Nanobody edits against a DUF5678 domain-containing protein

The target is a DUF5678 domain-containing protein from a Methanosarcinales archaeon: MNDLEWFKEHLAQLREKYASKLVAILNGEIIAVGDDLEEVARIIERKKRAGEIKGTPYTGRVGDDIAAVHIPSVYV

The starting nanobody, numbered sequentially along its chain: QVQLQESGGGLVQAGGSLRLSCAASGTFLSLAPRGWYRQAPGKEREFVATIRRSGITKYADSVKGRFTISRDNAKNTVYLQMNSLKPEDTAVYYCAVLFPSPDDDDDSVDYWGQGTQVTVSS

The predicted pose of the binder on its target:
Amino acid sequence: MNDLEWFKEHLAQLREKYASKLVAILNGEIIAVGDDLEEVARIIERKKRAGEIKGTPYTGRVGDDIAAVHIPSVYV
Amino acid sequence: QVQLQESGGGLVQAGGSLRLSCAASGTFLSLAPRGWYRQAPGKEREFVATIRRSGITKYADSVKGRFTISRDNAKNTVYLQMNSLKPEDTAVYYCAVLFPSPDDDDDSVDYWGQGTQVTVSS
Repeated sequence: MNDLEWFKEHLAQLREKYASKLVAILNGEIIAVGDDLEEVARIIERKKRAGEIKGTPYTGRVGDDIAAVHIPSVYV
Repeated sequence: QVQLQESGGGLVQAGGSLRLSCAASGTFLSLAPRGWYRQAPGKEREFVATIRRSGITKYADSVKGRFTISRDNAKNTVYLQMNSLKPEDTAVYYCAVLFPSPDDDDDSVDYWGQGTQVTVSS
């Protein structure tokens, strides 16, 4: 199961904990949360540099039930 | 609702070993880093070790080479193998689940266990 599928499958729990936030998912783990892409990207980069994570995470907005839309992982 | 149950604490002689276990309930917990913290009498609770779902680990300098954290994702359980125990390792050991915090650049502990006492006699 890829991280996008994981995000969709766990959307109810994500909404409960991180309503309206962007979350980054890597290997089925929530590795970053923030209000915008710049904040999330900064956290991801810091964790990569520190050797805490490896790989390219999926970042998505924890939105409403109908339109949990994938936002491409784009650093701004 | 998240529940954490520690076990495996006890009294042991210096140089001895103990293995702590922490079982977790809740589907969301399989997503998160798990960790161990400890609190000695009269001291602040301090970090001991964490393990990510990927298996990447981090240790406090005071326990490196002596303690090993591991996880069994099928049982939703994390372990702390404590070798070469010293009297200064005496503390209540707490299992923790860490999540990214919106107010912090780093992960924070969202859920704590009730703790298990480890006592190391000289």

All structures and binding outcomes here are computational predictions, and none has been measured.

Q: The binder's CDR1 Pro33 rests against target Glu29, while in CDR3 Ser101 grazes target Val33 and Asp103 has no steady partner. What does Pro33Arg + Ser101Lys + Asp103Gly do?

A: It is predicted to be beneficial and becomes the working design. The binder shifts, and Gly103 hydrogen-bonds through its backbone to target Glu39 and the backbone of target Val33. Arg33 has no steady partner, and Lys101 only grazes. Glycine may let the loop approach the target's strand, though no edit is isolated.

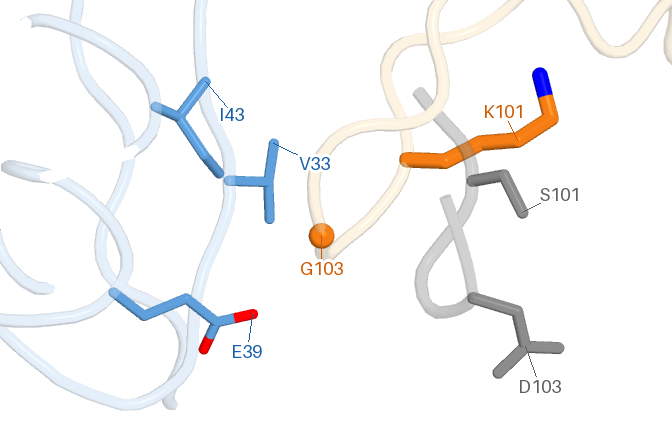
Asp103Gly and Ser101Lys near target Val33, Glu39 and Ile43, with the old binder overlaid on the new pose, old side chains gray, new ones orange and target residues blue. Only one of the repeated predictions is pictured each time, with dashes for its possible hydrogen bonds; some don't hold up in repeat predictions, and the text doesn't count them.

Q: Binder Phe28 lies against target Gln13, Glu16 and Lys17, Lys101 brushes target Val33, and Pro102 rests on it. How does Phe28Trp + Lys101Leu + Pro102Leu fare?

A: Predicted binding is much weaker, and no reliable complex emerges. Tryptophan may be too bulky, or CDR3 may need proline's rigidity.

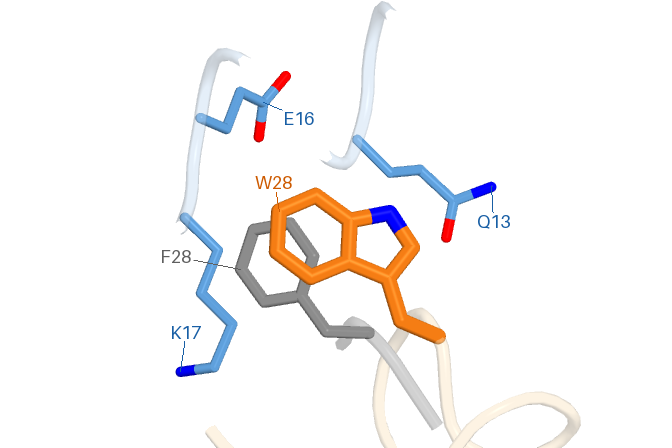
Phe28Trp, overlaid on the earlier pose, beside target Gln13, Glu16 and Lys17.

Q: Binder Leu31 touches target Trp6, Pro100 meets target Ile30 and hydrogen-bonds through its backbone to target Tyr18, and Asp104 contacts target Ile43 and pairs with target Arg46. What about Leu31Tyr + Pro100Met + Asp104Ile?

A: The mutant is predicted to be strongly deleterious. Its placement is too uncertain for contacts to explain why.

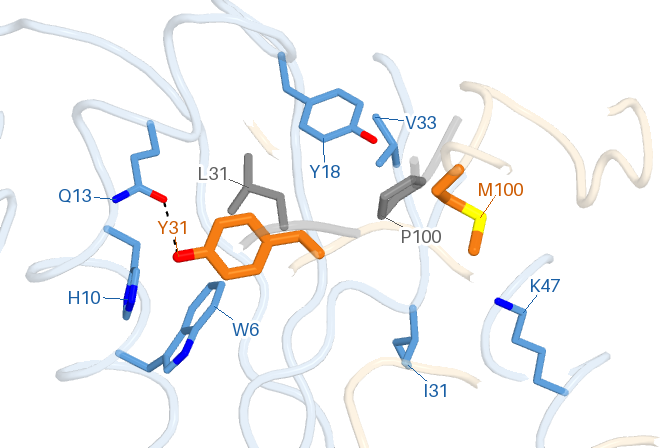
Leu31Tyr and Pro100Met with target Trp6, His10, Tyr18 and Val33.

Q: In CDR2, the backbone of binder Arg53 hydrogen-bonds to target Glu29. What happens with Arg53Lys?

A: It is predicted to be neutral and is not kept. Lysine retains both the charge and the backbone bond, which likely explains the tolerance.

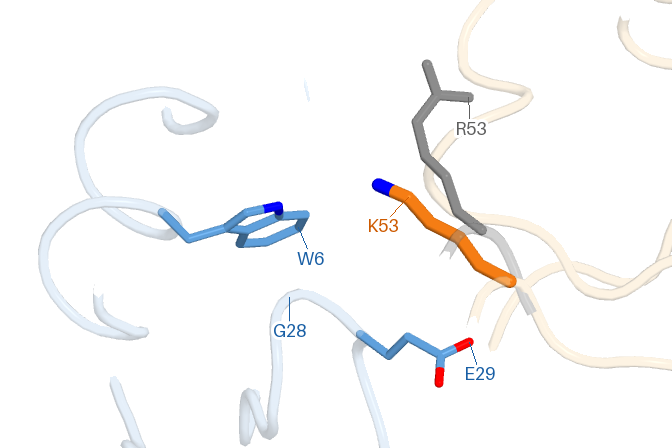
Arg53Lys near target Trp6, Gly28 and Glu29.

Q: Binder Ser30 hydrogen-bonds to target Gln13, while Arg52 and Phe99 lean on target Glu29 and Lys17, respectively. What comes of Ser30Ile + Arg52Trp + Phe99Asp?

A: Predicted binding is far weaker. In a shifted pose, the new isoleucine meets target Ile30, Trp52 touches target Glu29 and Glu52, and Asp99 forms a salt bridge with target Lys17. These gains may not repay the loss of serine's hydrogen bond and of Phe28's contact with that lysine.

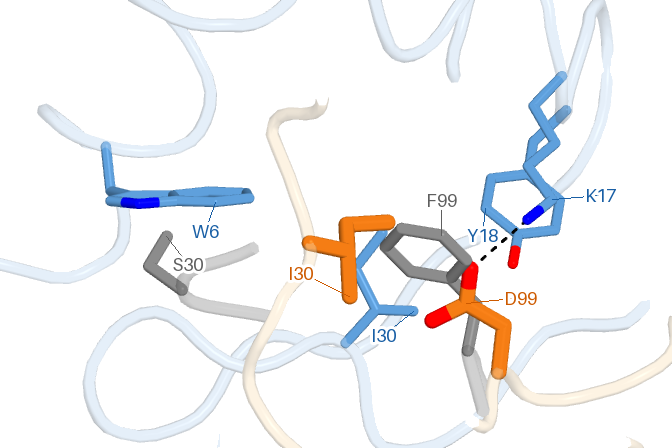
Ser30Ile and Phe99Asp near target Trp6, Lys17, Tyr18 and Ile30, with the old binder overlaid on the new pose.

Q: Binder Phe28 covers target Gln13, Glu16 and Lys17, Arg33 has no steady partner, and Gly103 bonds to target Val33 and Glu39. How does Phe28Leu + Arg33Thr + Gly103Glu compare?

A: It is predicted to be highly deleterious, with no dependable binding arrangement. One suspect is Glu103, which could crowd the strand and repel target Glu39.

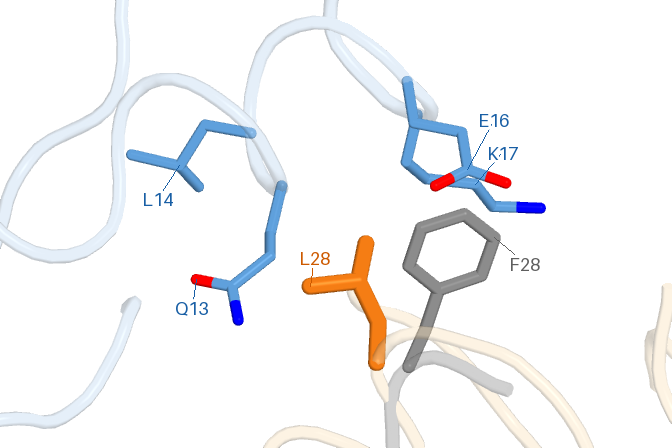
Phe28Leu beside target Gln13, Leu14, Glu16 and Lys17.

Q: Binder Phe28 and Leu31 sit on the target's helical stretch from Trp6 to Lys17, and Asp104 meets target Ile43 and Arg46. What does Phe28His + Leu31Ser + Asp104Gly do?

A: Predicted binding is weaker, and the pose moves. His28 keeps only target Gln13, Ser31 still touches target Trp6, and Gly104 loses the salt bridge. The more polar CDR1 probably covers the helix less well.

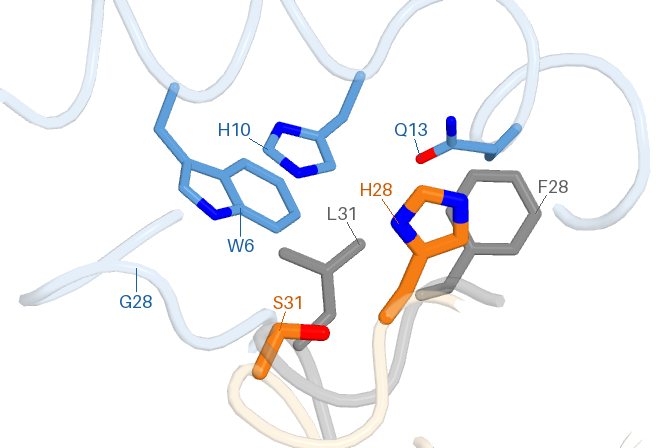
Leu31Ser and Phe28His near target Trp6, His10 and Gln13, with the old binder overlaid on the new pose.

Q: Binder Arg33 lacks a steady contact, Phe99 rests on target Lys17, and Gly103 bonds to target Val33 and Glu39. What follows from Arg33Lys + Phe99Trp + Gly103Ala?

A: The mutant is predicted to be very deleterious and cannot be placed reliably. The larger ring might not fit, or even alanine might restrict the backbone at 103.

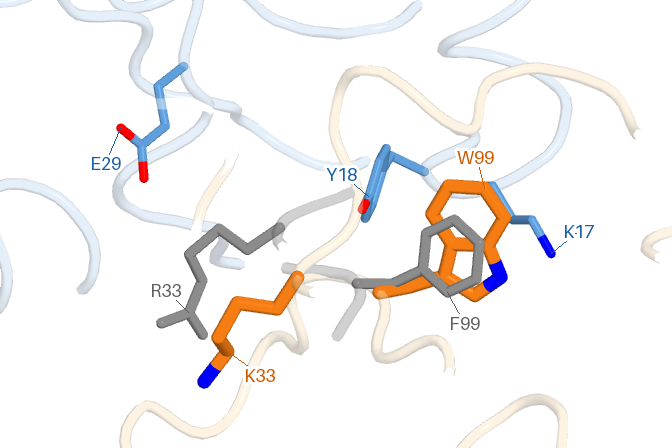
Phe99Trp and Arg33Lys with target Lys17, Tyr18 and Glu29.

Q: With binder Phe28 against target Gln13, Glu16 and Lys17, what does Phe28Leu do alone?

A: Predicted binding is stronger, making this the working design. Leucine keeps the same partners and perhaps fits their side-chain carbons better than a flat ring. The earlier loss with this edit therefore likely came from Arg33Thr, Gly103Glu or both.

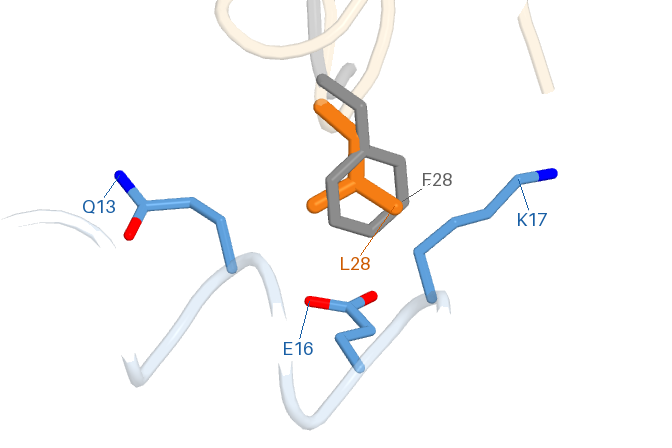
Phe28Leu against target Gln13, Glu16 and Lys17.

Q: Binder Ile56 has no steady partner, Phe99 touches target Lys17, and Pro100 meets target Tyr18 and Ile30. How does Ile56Leu + Phe99Ile + Pro100Gly fare?

A: It is predicted to be severely deleterious, yielding no credible complex. Removing both rings may loosen CDR3 and strip away useful nonpolar surface.

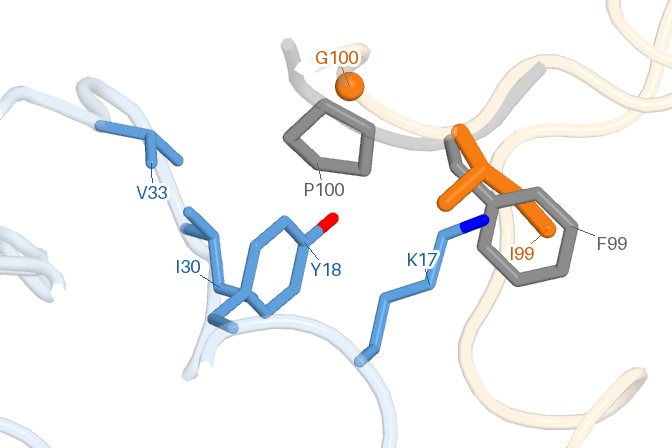
Pro100Gly and Phe99Ile, overlaid on the earlier pose, near target Lys17, Tyr18, Ile30 and Val33.

Q: Binder Leu28 contacts target Gln13, Glu16 and Lys17, Pro102 rests on target Val33, and Gly103 bonds to target Val33 and Glu39. What about Leu28Phe + Pro102Thr + Gly103Asp?

A: Predicted binding is much weaker. Phe28 keeps the same partners but reverses an earlier gain, Thr102 only skims the surface, and Asp103 loses the backbone bonds. CDR3 has probably lost its fit along the strand.

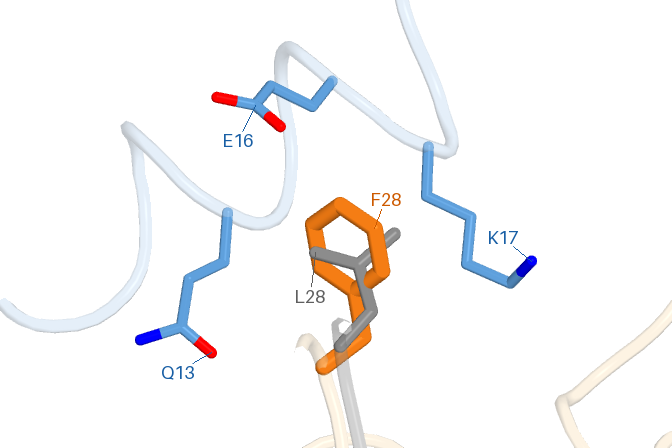
Leu28Phe beside target Gln13, Glu16 and Lys17.

Q: Binder Pro102 sits on target Val33, while Leu98 and Val109 make no steady target contact. What is the effect of Leu98Ile + Pro102Gly + Val109Ser?

A: It is predicted to be strongly deleterious. Ile98 and Ser109 still have no partners, Gly102 merely brushes the target, and the unedited Gly103 loses its backbone bonds. This suggests that proline holds its neighbour in place, although the other edits could also reshape the loop.

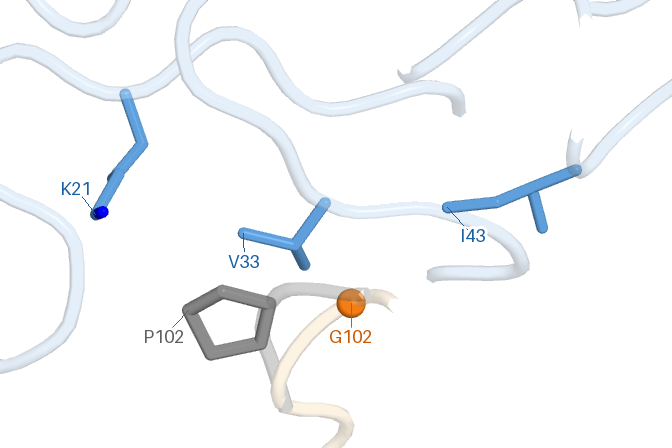
Pro102Gly near target Lys21, Val33 and Ile43.

Q: Binder Arg52 forms a salt bridge with target Glu29, Ser54 hydrogen-bonds to the same residue, and Pro102 touches target Val33. What does Arg52Tyr + Ser54Val + Pro102Phe do?

A: Predicted binding is far weaker. Tyr52 still touches target Glu29, Val54 meets target Gly28, and Phe102 trades target Val33 for Lys21, Gly34 and Asp35. Nonpolar contact seems a poor substitute for bonds to the glutamate, and losing proline may add to the cost.

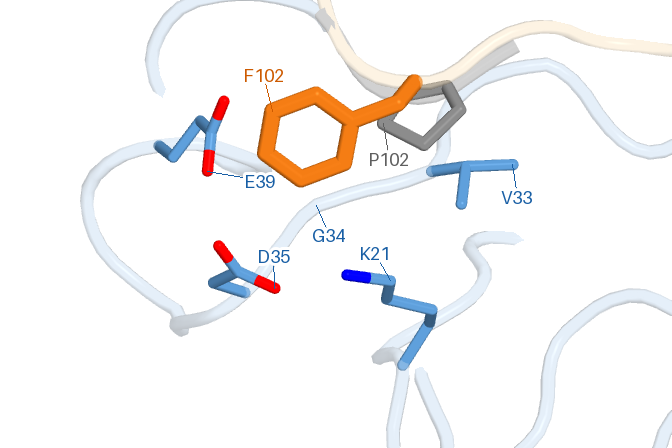
Pro102Phe among target Lys21, Val33, Gly34, Asp35 and Glu39.

Q: Binder Leu28 lies against target Gln13, Glu16 and Lys17. How does Leu28Pro compare?

A: It is predicted to be deleterious. Pro28 makes no steady contact, probably because its ring lacks leucine's reach and constrains CDR1.

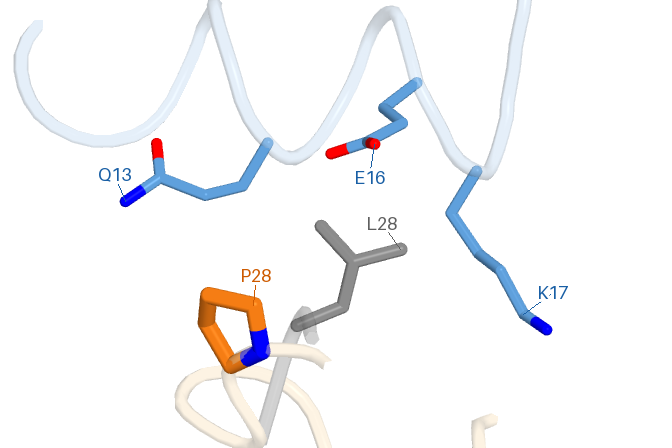
Leu28Pro with target Gln13, Glu16 and Lys17.

Q: Binder Leu28 touches that same patch, Asp104 contacts target Ile43 and pairs with target Arg46, and Asp105 has no steady partner. What comes of Leu28Ile + Asp104Ser + Asp105Ser?

A: Predicted binding is stronger, and this mutant becomes the working design. Ile28 keeps its partners, while the serines only graze the helix around target Ile43. CDR3 gives up salt bridges to target Arg46 and Lys47 and its bond to target Glu39. However, binder Thr27 gains a hydrogen bond to target Glu16, Leu31 reaches target His10, and Arg33 bonds to the backbone of target Ile30. Better seating of CDR1 may outweigh the losses, but no single edit can take the credit.

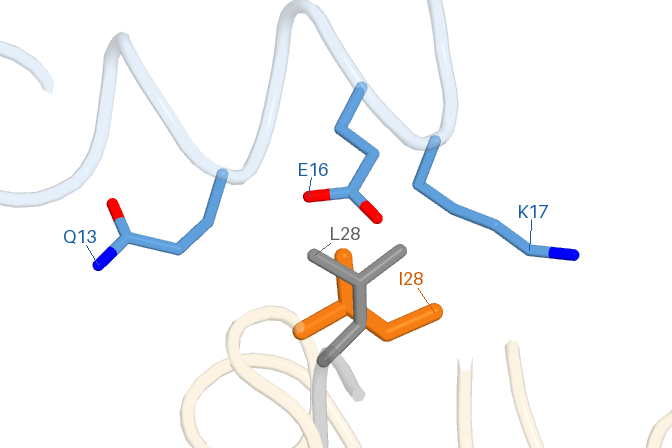
Leu28Ile against target Gln13, Glu16 and Lys17.

Q: Binder Arg33 now pairs with target Glu29 and bonds to target Ile30, Arg53 brushes the surface near that glutamate, and Pro100 meets target Tyr18 and Ile30. What about Arg33Asp + Arg53Ile + Pro100Val?

A: The mutant is predicted to be highly deleterious, with no trustworthy placement. Asp33 would likely repel target Glu29, and valine may disturb the shape of CDR3.

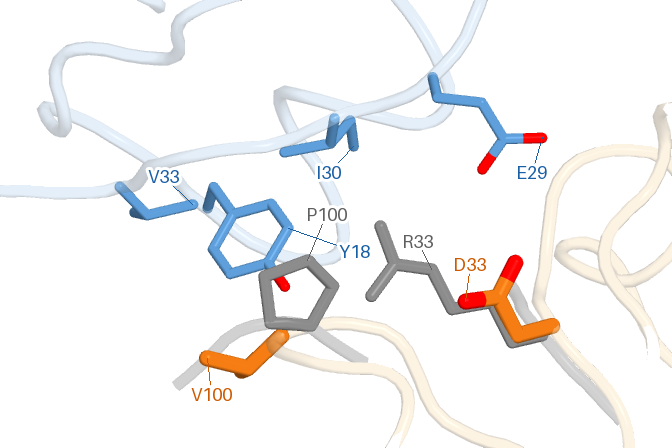
Pro100Val and Arg33Asp, overlaid on the earlier pose, near target Tyr18, Glu29, Ile30 and Val33.

Q: Binder Ser54 grazes target Glu29, Phe99 rests on target Lys17, and Lys101 brushes target Val33. How does Ser54Val + Phe99Tyr + Lys101Ile fare?

A: Predicted binding is much weaker, although the new residues keep the same contacts. Binder Thr27 and Ile28 lose target Glu16, and Leu31 loses target His10. An indirect disturbance of CDR1 is plausible, but the contacts do not reveal its cause.

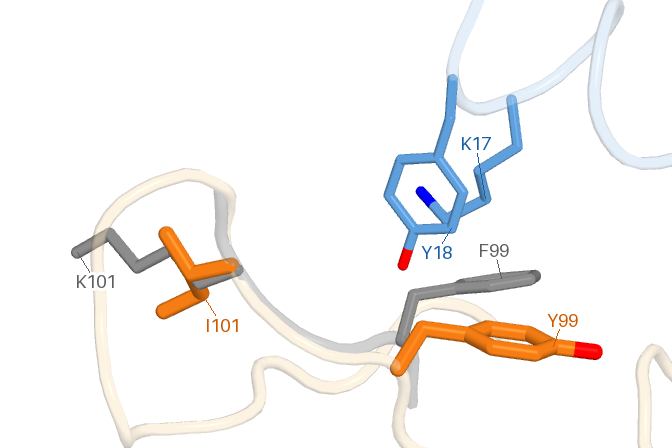
Phe99Tyr and Lys101Ile with target Lys17 and Tyr18.

The best design carries Phe28Ile + Pro33Arg + Ser101Lys + Asp103Gly + Asp104Ser + Asp105Ser, and its predicted binding is far stronger than the starting nanobody's: QVQLQESGGGLVQAGGSLRLSCAASGTILSLARRGWYRQAPGKEREFVATIRRSGITKYADSVKGRFTISRDNAKNTVYLQMNSLKPEDTAVYYCAVLFPKPGSSDDSVDYWGQGTQVTVSS

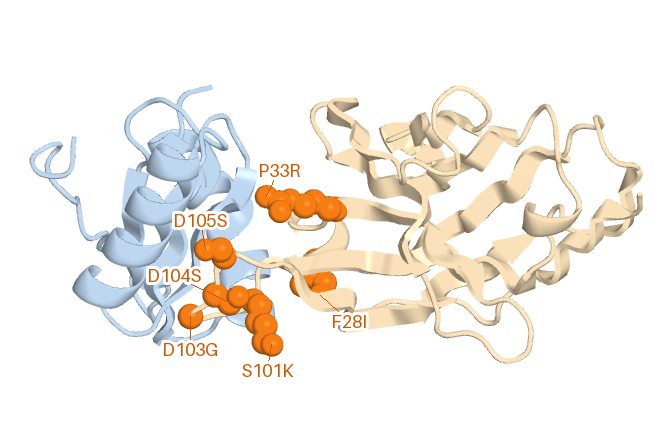
The final complex, with the target pale blue, the binder pale orange and side chains that differ from the start as orange spheres.

On the target's helical stretch from Trp6 to Lys17, the predictions favor branched aliphatic side chains: leucine or isoleucine at binder position 28 and leucine at 31, with Thr27 bonding to target Glu16. Binder Phe99 and Asp110 engage target Lys17 through nonpolar contact and charge, respectively. Near target Glu29, they favor positive residues at binder positions 33 and 52, with arginine or lysine at 53.

Along target Tyr18, Ile30 and Val33, the predictions favor binder Pro100, Pro102 and Gly103, which combine compact nonpolar contact with backbone hydrogen bonds. Serines suffice at 104 and 105, so salt bridges to target Arg46 and Lys47 appear dispensable. Avoid proline at binder position 28, and be wary of replacing Phe99, Pro100, Pro102 or Gly103 in the best design: every mutant that replaced one of these has much weaker predicted binding, though each also carries other edits.